# Designing a minibinder for a bacterial S1 motif domain-containing protein

The target is a bacterial S1 motif domain-containing protein, or possibly one domain of it: MPMSKENCWQDTKHKLPIGTRVCGQVTKHQPFGFFVVLPDVEFEGLIQITDIKDEGHVMPSEFPEIGSTVEAVVLGFKELGRQVWLGIKPSQMRCSNLPNNR

The starting minibinder is: NRPKKYKKEFIQEGTRLIEESRKRGGKEPYKKAIIFFIKSRVEEFEKVVGEEIEDKEEFNEFFKEYKEAAKELIKKVKQ

In silico complex, binder last:
């Protein structure tokens, strides 16, 4: 049952393929984006300021409140620091692995 | 070789952020955010790779390369 951190990281990448929709709770703001904790995932997610809107500008004061829940899509994985790279742009969410009810 | 992989990822990340910023007109909020991101990646590299590599000379060589990449990205942000 216990796995090394690296094995957990590789397992996470296999369980969360690019395009997967996830829900996370906001834990921290930074000038470049905000972090979320993901259910049953040891590694934090990161939404960068460039992955929030398709057009226009986002100020850090506009990030979702700490403690709130956001739905995001997996864009990839950042190996330094083992972060799940997430996006919430409408264009990114439209290209996610959504159910066929649309 | 993980440190070289981290540097390659960093350059790709930084380049992407700069391109995304330019598409939005290169406004100050995104430039500031990208510079802060670059600096935080440098700090993370030092922390992570400093724990992975015990040989100080080897670590310093990789860290120097990473910092040079950071300087080049910062130049591009300000262009």
């Amino acid at each position: 049952m216990p796995m090394s951190k690296e094995n957990c990281w590789q397992d996470t990448k296999h369980k969360l393929p690019i395009g997967t929709r996830v829900c996370g709770q906001v834990t921290k703001h930074q000038p470049f984006g905000f972090f979320v904790v993901l259910p049953d995932v040891e590694f934090e997610g990161l939404i960068q300021i460039t992955d929030i809107k398709d057009e226009g500008h986002v100020m850090p004061s506009e990030f979702p409140e700490i403690g709130s829940t956001v739905e995001a899509v997996v864009l990839g994985f950042k190996e330094l620091g083992r972060q799940v790279w997430l996006g919430i742009k409408p264009s990114q969410m439209r290209c996610s692995n959504l159910p066929n009810n649309r | 070789n993980r440190p070289k992989k981290y540097k390659k990822e960093f350059i790709q990340e930084g380049t992407r952020l700069i391109e995304e910023s330019r598409k939005r007109g290169g406004k100050e909020p995104y430039k500031k955010a990208i510079i802060f991101f670059i600096k935080s990646r440098v700090e993370e590299f030092e922390k992570v790779v400093g724990e992975e590599i015990e040989d100080k000379e080897e670590f310093n060589e990789f860290f120097k390369e990473y910092k040079e990449a950071a300087k080049e990205l910062i130049k591009k942000v300000k262009q």

Every structure and effect described here is a computational prediction, not a measurement.

## 1. What does R41Q+V48P do?

In the binder's second helix, R41 hydrogen-bonds to target Q83 and sits near target K78, while V48 rests against target L80. Predicted binding is far weaker than for the starting design, which remains the template, the best design so far.

The variant cannot be placed reliably on the target, so its contacts are unknown. Proline probably disrupts the helix, though R41Q may share the blame.

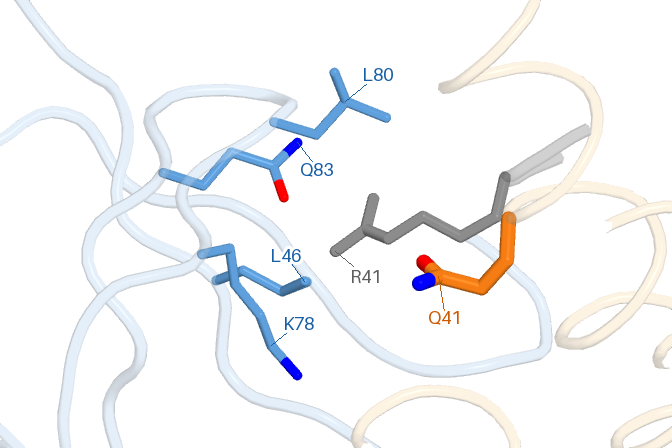
R41Q beside target L46, K78, L80 and Q83, with the old side chain in gray, the new one in orange and target residues in blue. Here and below, any dashes link polar atoms that lie close in one sampled model; the discussion ignores those that don't recur across predictions.

## 2. How does R16D+L17I fare?

In the first helix, binder R16 forms a salt bridge with target D51 and lies against target W85. Binder L17 touches target T50. The pair is predicted to be neutral, and the template stays.

D16 has no lasting contact, and I17 shifts to target Q48. The salt bridge appears dispensable, unless isoleucine compensates for it.

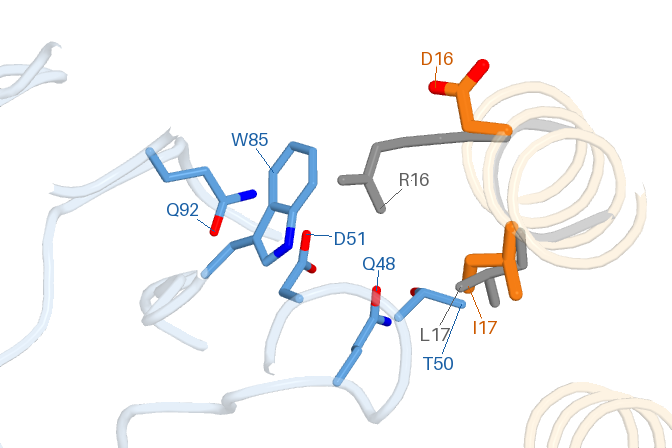
R16D+L17I with target Q48, T50, D51 and W85.

## 3. What happens with L17S+K27S?

Binder L17 leans on target T50, while K27, in a binder loop, only grazes target H57. Computed binding hardly moves, and neither serine is kept.

S17 just reaches target Q48 and T50, and S27 is as peripheral as the lysine was. The leucine's packing seems to contribute little.

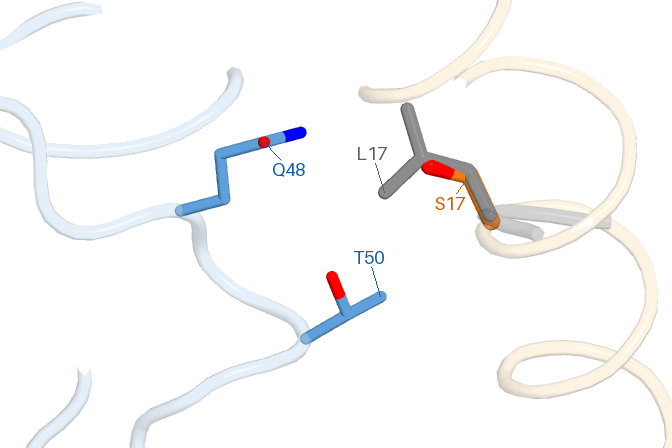
L17S next to target Q48 and T50.

## 4. Does F36L+R41A change the prediction?

Binder F36 covers target P31 and F32, and binder R41 supplies the hydrogen bond to target Q83. This variant is expected to reduce affinity and is dropped.

L36 holds only target P31, and A41 skims target L80. Elsewhere, binder E13 gains a hydrogen bond to target Q48, binder R24 trades one hydrogen bond for another, and binder Y30 stops packing against target H57. Losing the arginine's reach is a plausible cause, but neither mutation is tested alone.

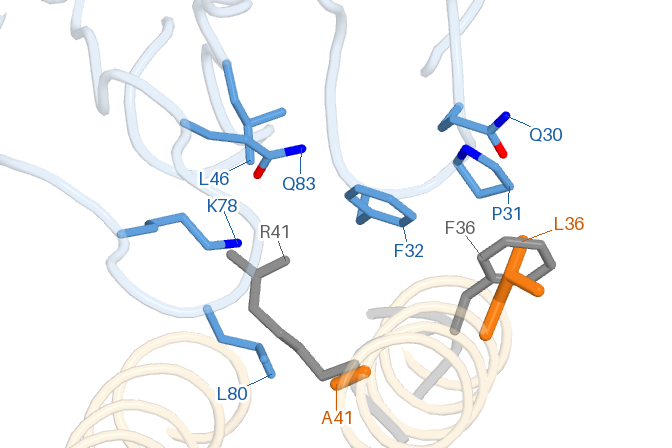
F36L+R41A among target P31, F32, K78, L80 and Q83.

## 5. What comes of F36A+E44S?

Two binder side chains shrink: F36, which lies on target P31 and F32, and E44, which lies on target L80 and G81. Computed binding goes up, and this variant becomes the template.

A36 still touches target P31, and S44 still touches target L80. No new contact explains the gain. Smaller residues may let the helix settle more comfortably against these target loops, and either mutation could be responsible.

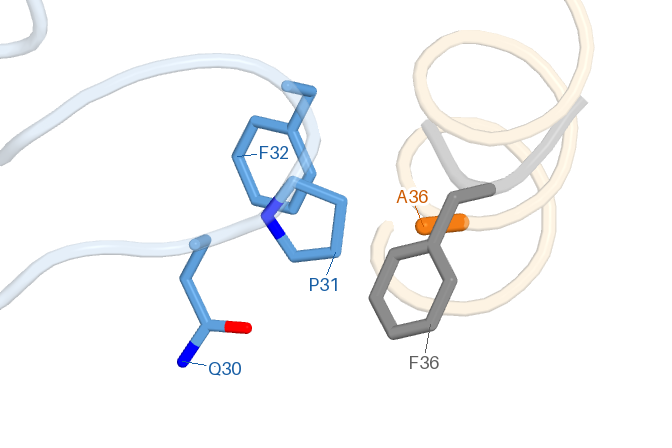
F36A facing target Q30, P31 and F32.

## 6. How does Y6F+A36M compare?

Binder Y6 rests on target E79 and L80, and the new A36 on target P31. These mutations are predicted to be harmless but bring no gain, so the template stands.

F6 and M36 keep the same partners, suggesting that the tyrosine hydroxyl is optional and extra length at 36 adds little. Binder R2 loses a salt bridge to target E6, while binder R41 no longer sits close to the similarly charged target K78.

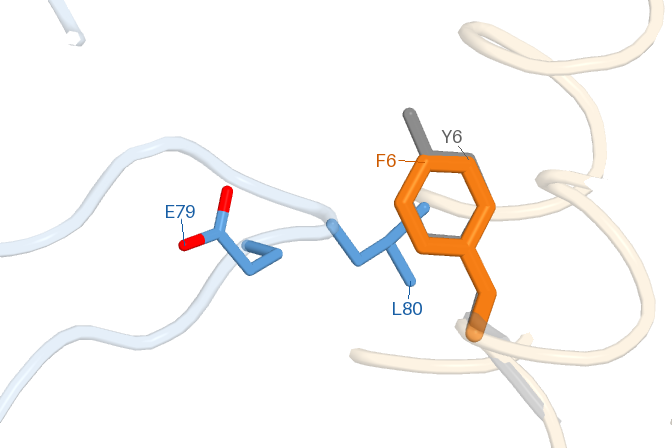
Y6F against target E79 and L80.

## 7. What is the effect of E13D+L17M?

Binder E13 both packs against target K78 and pairs with its charge, while binder L17 touches target T50. The combination is expected to enhance affinity and joins F36A+E44S in the template.

The shorter D13 keeps the salt bridge, and flexible M17 spans target Q48 and T50. Binder E20 recovers a salt bridge to target K89 seen in the starting design. Binder R41, now clear of target K78, packs against target L80 and hydrogen-bonds to its backbone. Broader packing and better charge placement may both help, though credit cannot be divided between the mutations.

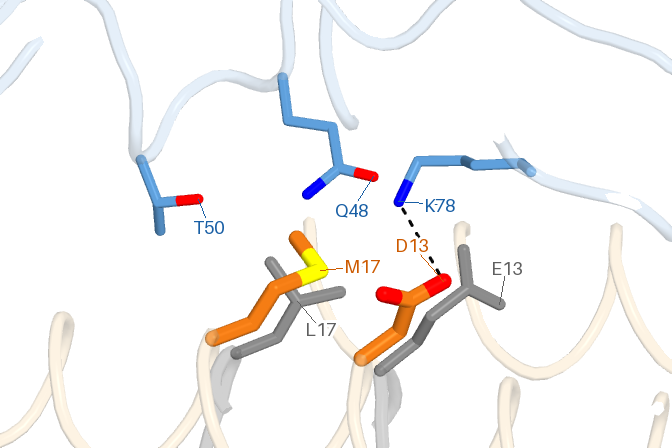
E13D+L17M with target Q48, T50 and K78.

## 8. What does K5M+P29Y change?

Binder K5 has no regular partner on the target, and binder P29 sits against target M59. Predicted binding is about the same, so neither mutation is carried forward.

M5 now meets target E79. Y29 lies along target H57, V58 and M59, hydrogen-bonding to the histidine and the valine's backbone. However, binder A33 loses contact with target F32, which might offset these additions.

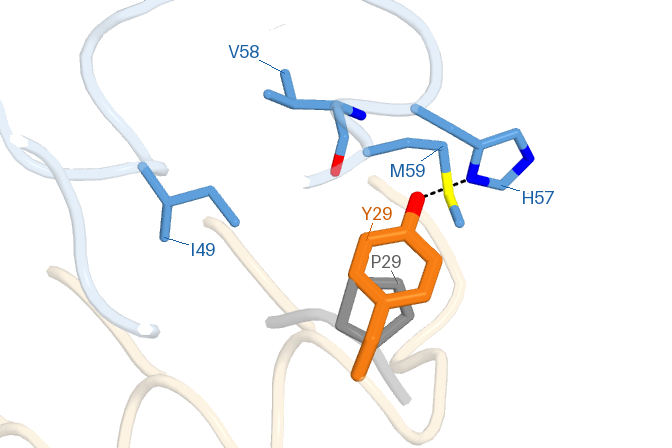
P29Y near target I49, H57, V58 and M59.

## 9. And what about K27T+P29Y?

Tyrosine again replaces the proline that touches target M59, this time with a mutation at binder K27, which has no stable contact. The result is predicted to be neutral, leaving the template unchanged.

T27 reaches target H57, and Y29 settles on target M59 and P60. Binder A33 again parts from target F32, hinting that a bulky residue at 29 trades one contact for another.

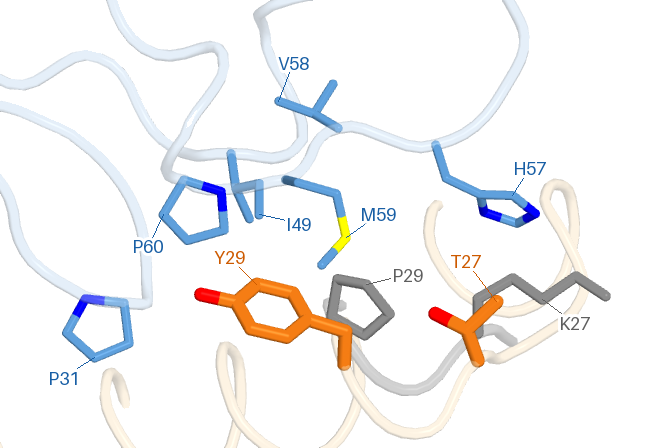
K27T+P29Y beside target H57, V58, M59 and P60.

## 10. How does F10L+R24K turn out?

Binder F10 makes no consistent target contact. Binder R24 hydrogen-bonds to the backbone of target K53 and G56, close to the positive charge of target K89. Computed binding holds level, and the template is retained.

K24 preserves both bonds, packs against target G56 and adds a backbone hydrogen bond with target H57. Lysine can apparently stand in for arginine as a donor to this loop.

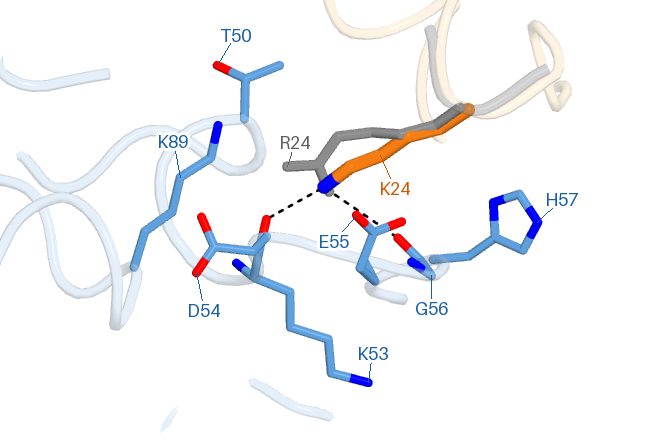
R24K with target K53, G56, H57 and K89.

## 11. What follows from E20H+Y66W?

Binder E20 lies against target T50 and forms the salt bridge with target K89. Y66, in the binder's third helix, only brushes target L80. This pair is predicted to be strongly deleterious and is discarded.

H20 keeps the packing but loses the salt bridge, as expected of a mostly uncharged side chain. W66 makes fuller contact with target L80. The missing charge pair is a likely cost, although the bulky tryptophan could also disturb how the binder's helices fit together.

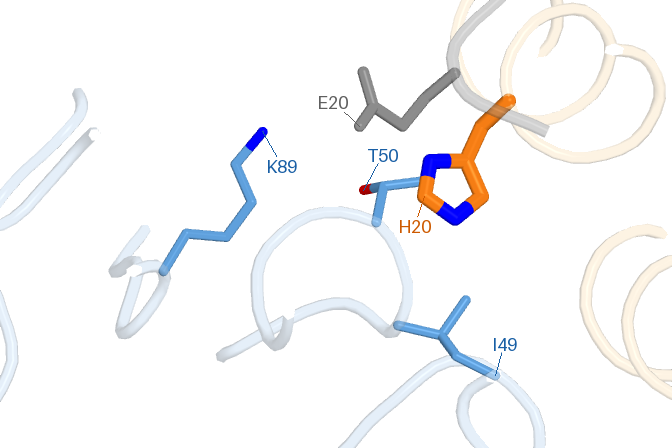
E20H near target I49, T50 and K89.

## 12. Does R16Y+R24K make a difference?

Binder R16 engages target D51 and W85, and binder R24 bonds to the backbone of target K53 and G56. Both lie near target K89. Affinity is expected to stay much the same, and the template keeps its arginines.

Y16 replaces the salt bridge to target D51 with a hydrogen bond and still touches target W85. K24 makes backbone hydrogen bonds with target K53 and H57, while binder R41 stops packing against target L80. Each replacement seems an adequate substitute.

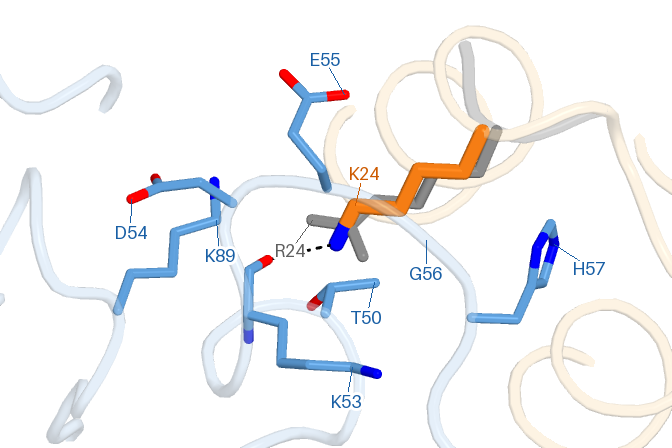
R24K alongside target K53, G56, H57 and K89.

## 13. Where does D13N+R16G lead?

Binder D13 pairs with target K78, while binder R16 pairs with target D51 and leans on target W85. Removing both charges is predicted to be harmless, though the variant is not adopted.

N13 scarcely reaches target K78, and G16 has no steady partner. The contacts alone do not explain this tolerance. Perhaps these salt bridges gain little over the interactions their charges could make with water.

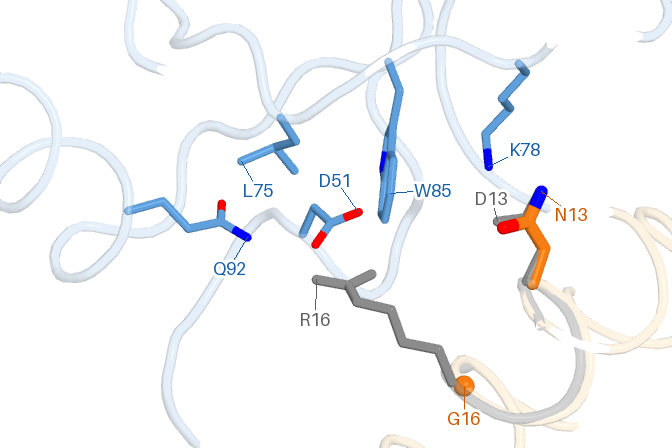
D13N+R16G with target D51, K78 and W85.

## 14. What does R16K+Y30R bring?

Binder R16 contacts target D51 and W85. Binder Y30 nestles against target I49, T50 and H57 and hydrogen-bonds to the backbone of target G56 and V58. Computed binding goes down, so the template stays.

K16 only skims target W85, R30 makes only glancing contacts, and binder A33 loses target F32. Since position 16 tolerates even glycine, Y30R is the likelier cause: a flexible, charged chain is probably a poor replacement for a rigid ring with a well-placed hydroxyl.

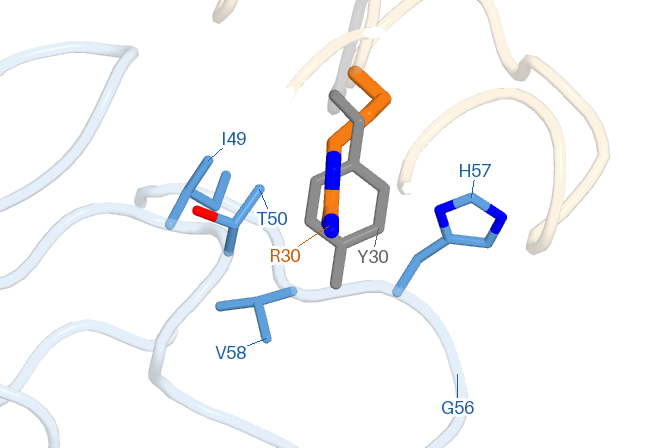
Y30R among target I49, T50, G56, H57 and V58.

## 15. How does Y30F+A33V play out?

This variant removes the hydroxyl of binder Y30, which bonds to the target backbone at G56 and V58. It also enlarges binder A33, which sits on target F32 and I49. The pair is predicted to be harmful and is left behind.

F30 still touches target I49 and H57, but loses target T50 and both hydrogen bonds. V33 keeps its partners and adds target P31. This points to the hydroxyl as important, although crowding by valine cannot be excluded.

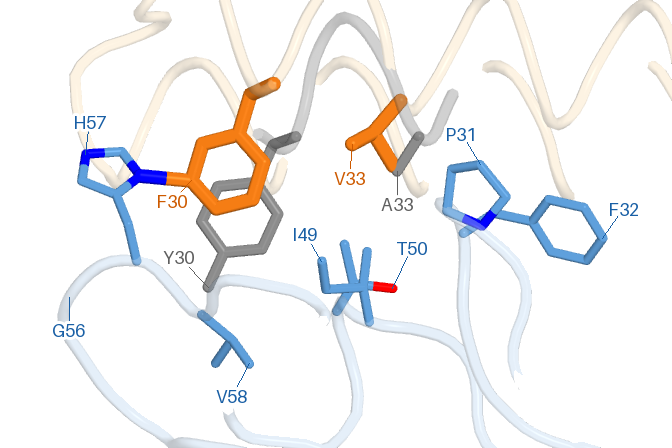
Y30F+A33V with target P31, F32, I49, G56, H57 and V58.

## 16. What results from P29L+A36I?

Binder P29 touches target M59, and binder A36 touches target P31. Predicted binding is essentially unchanged, as is the template.

L29 adds target P60 and I36 adds target F32, but binder M17 loses target T50 and binder A33 loses target I49. Larger side chains here appear to redistribute the packing without improving it.

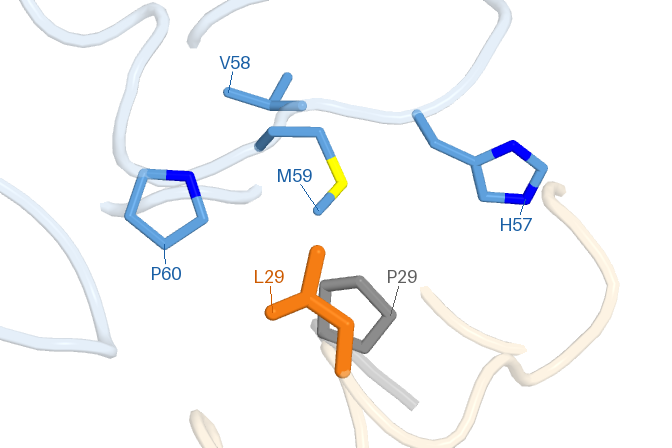
P29L next to target H57, V58, M59 and P60.

## 17. How does A33M+F45H fare?

Binder A33 fits against target F32 and I49, while binder F45 makes only light contact with target L80. The variant is expected to reduce affinity sharply and is not kept.

M33 reaches target P31, I49, M59 and P60 but leaves target F32, and H45 packs against target L80. Binder R24 and Y30 gain contacts, yet the salt bridge from binder E20 to target K89 disappears. Methionine may wedge the binder out of position, or histidine may weaken its hydrophobic core.

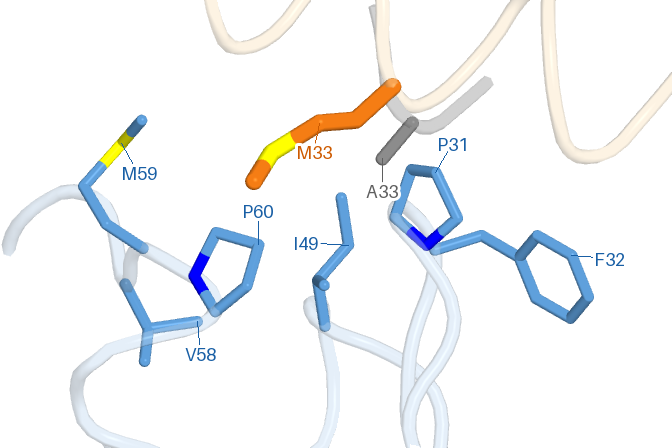
A33M among target P31, F32, I49, M59 and P60.

## The resulting design

The best design overall carries E13D+L17M+F36A+E44S, from variants 5 and 7. Its predicted binding is stronger than the starting design's, and its interface is modelled with confidence.

Its sequence is: NRPKKYKKEFIQDGTRMIEESRKRGGKEPYKKAIIAFIKSRVESFEKVVGEEIEDKEEFNEFFKEYKEAAKELIKKVKQ

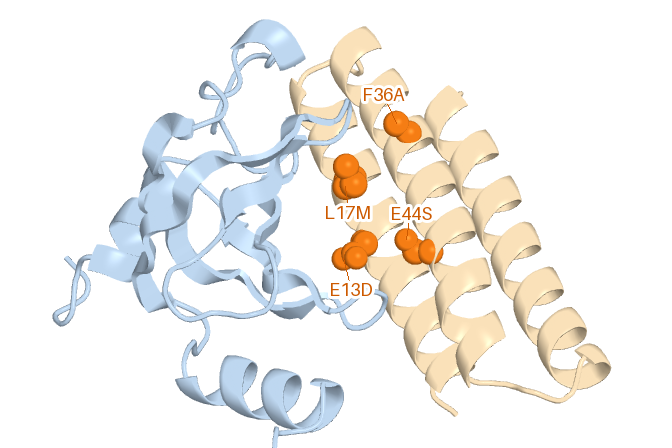
The final complex, with the target in pale blue, the binder in pale orange and the side chains that differ from the start as orange spheres.

## What does this target want from a binder?

The predictions favor tyrosine at binder position 30, with its ring against target I49, T50 and H57 and its hydroxyl bonded to the neighboring loop's backbone. Nearby, binder A33, A36 and F37 cover the hydrophobic patch formed by target P31, F32 and I49. Small residues at binder 36 and 44 are favored as a pair, although 36 also accepts larger hydrophobic ones.

On the first helix, the predictions favor aspartate at 13 together with methionine at 17, and glutamate at 20 facing target K89. That last salt bridge vanishes in two of the most damaging variants, though each carries two mutations. Binder 24 works as arginine or lysine, and 16, 27 and 29 are permissive. Around target L80, the favored arrangement has an aromatic residue at binder 6, arginine at 41 and valine at 48.

The paired mutations suggest avoiding proline at binder 48, bulk at 33, histidine at 45, tryptophan at 66, and replacements for binder E20, Y30 or R41. Extra contacts alone are a poor guide, since several variants add them with no gain in predicted binding.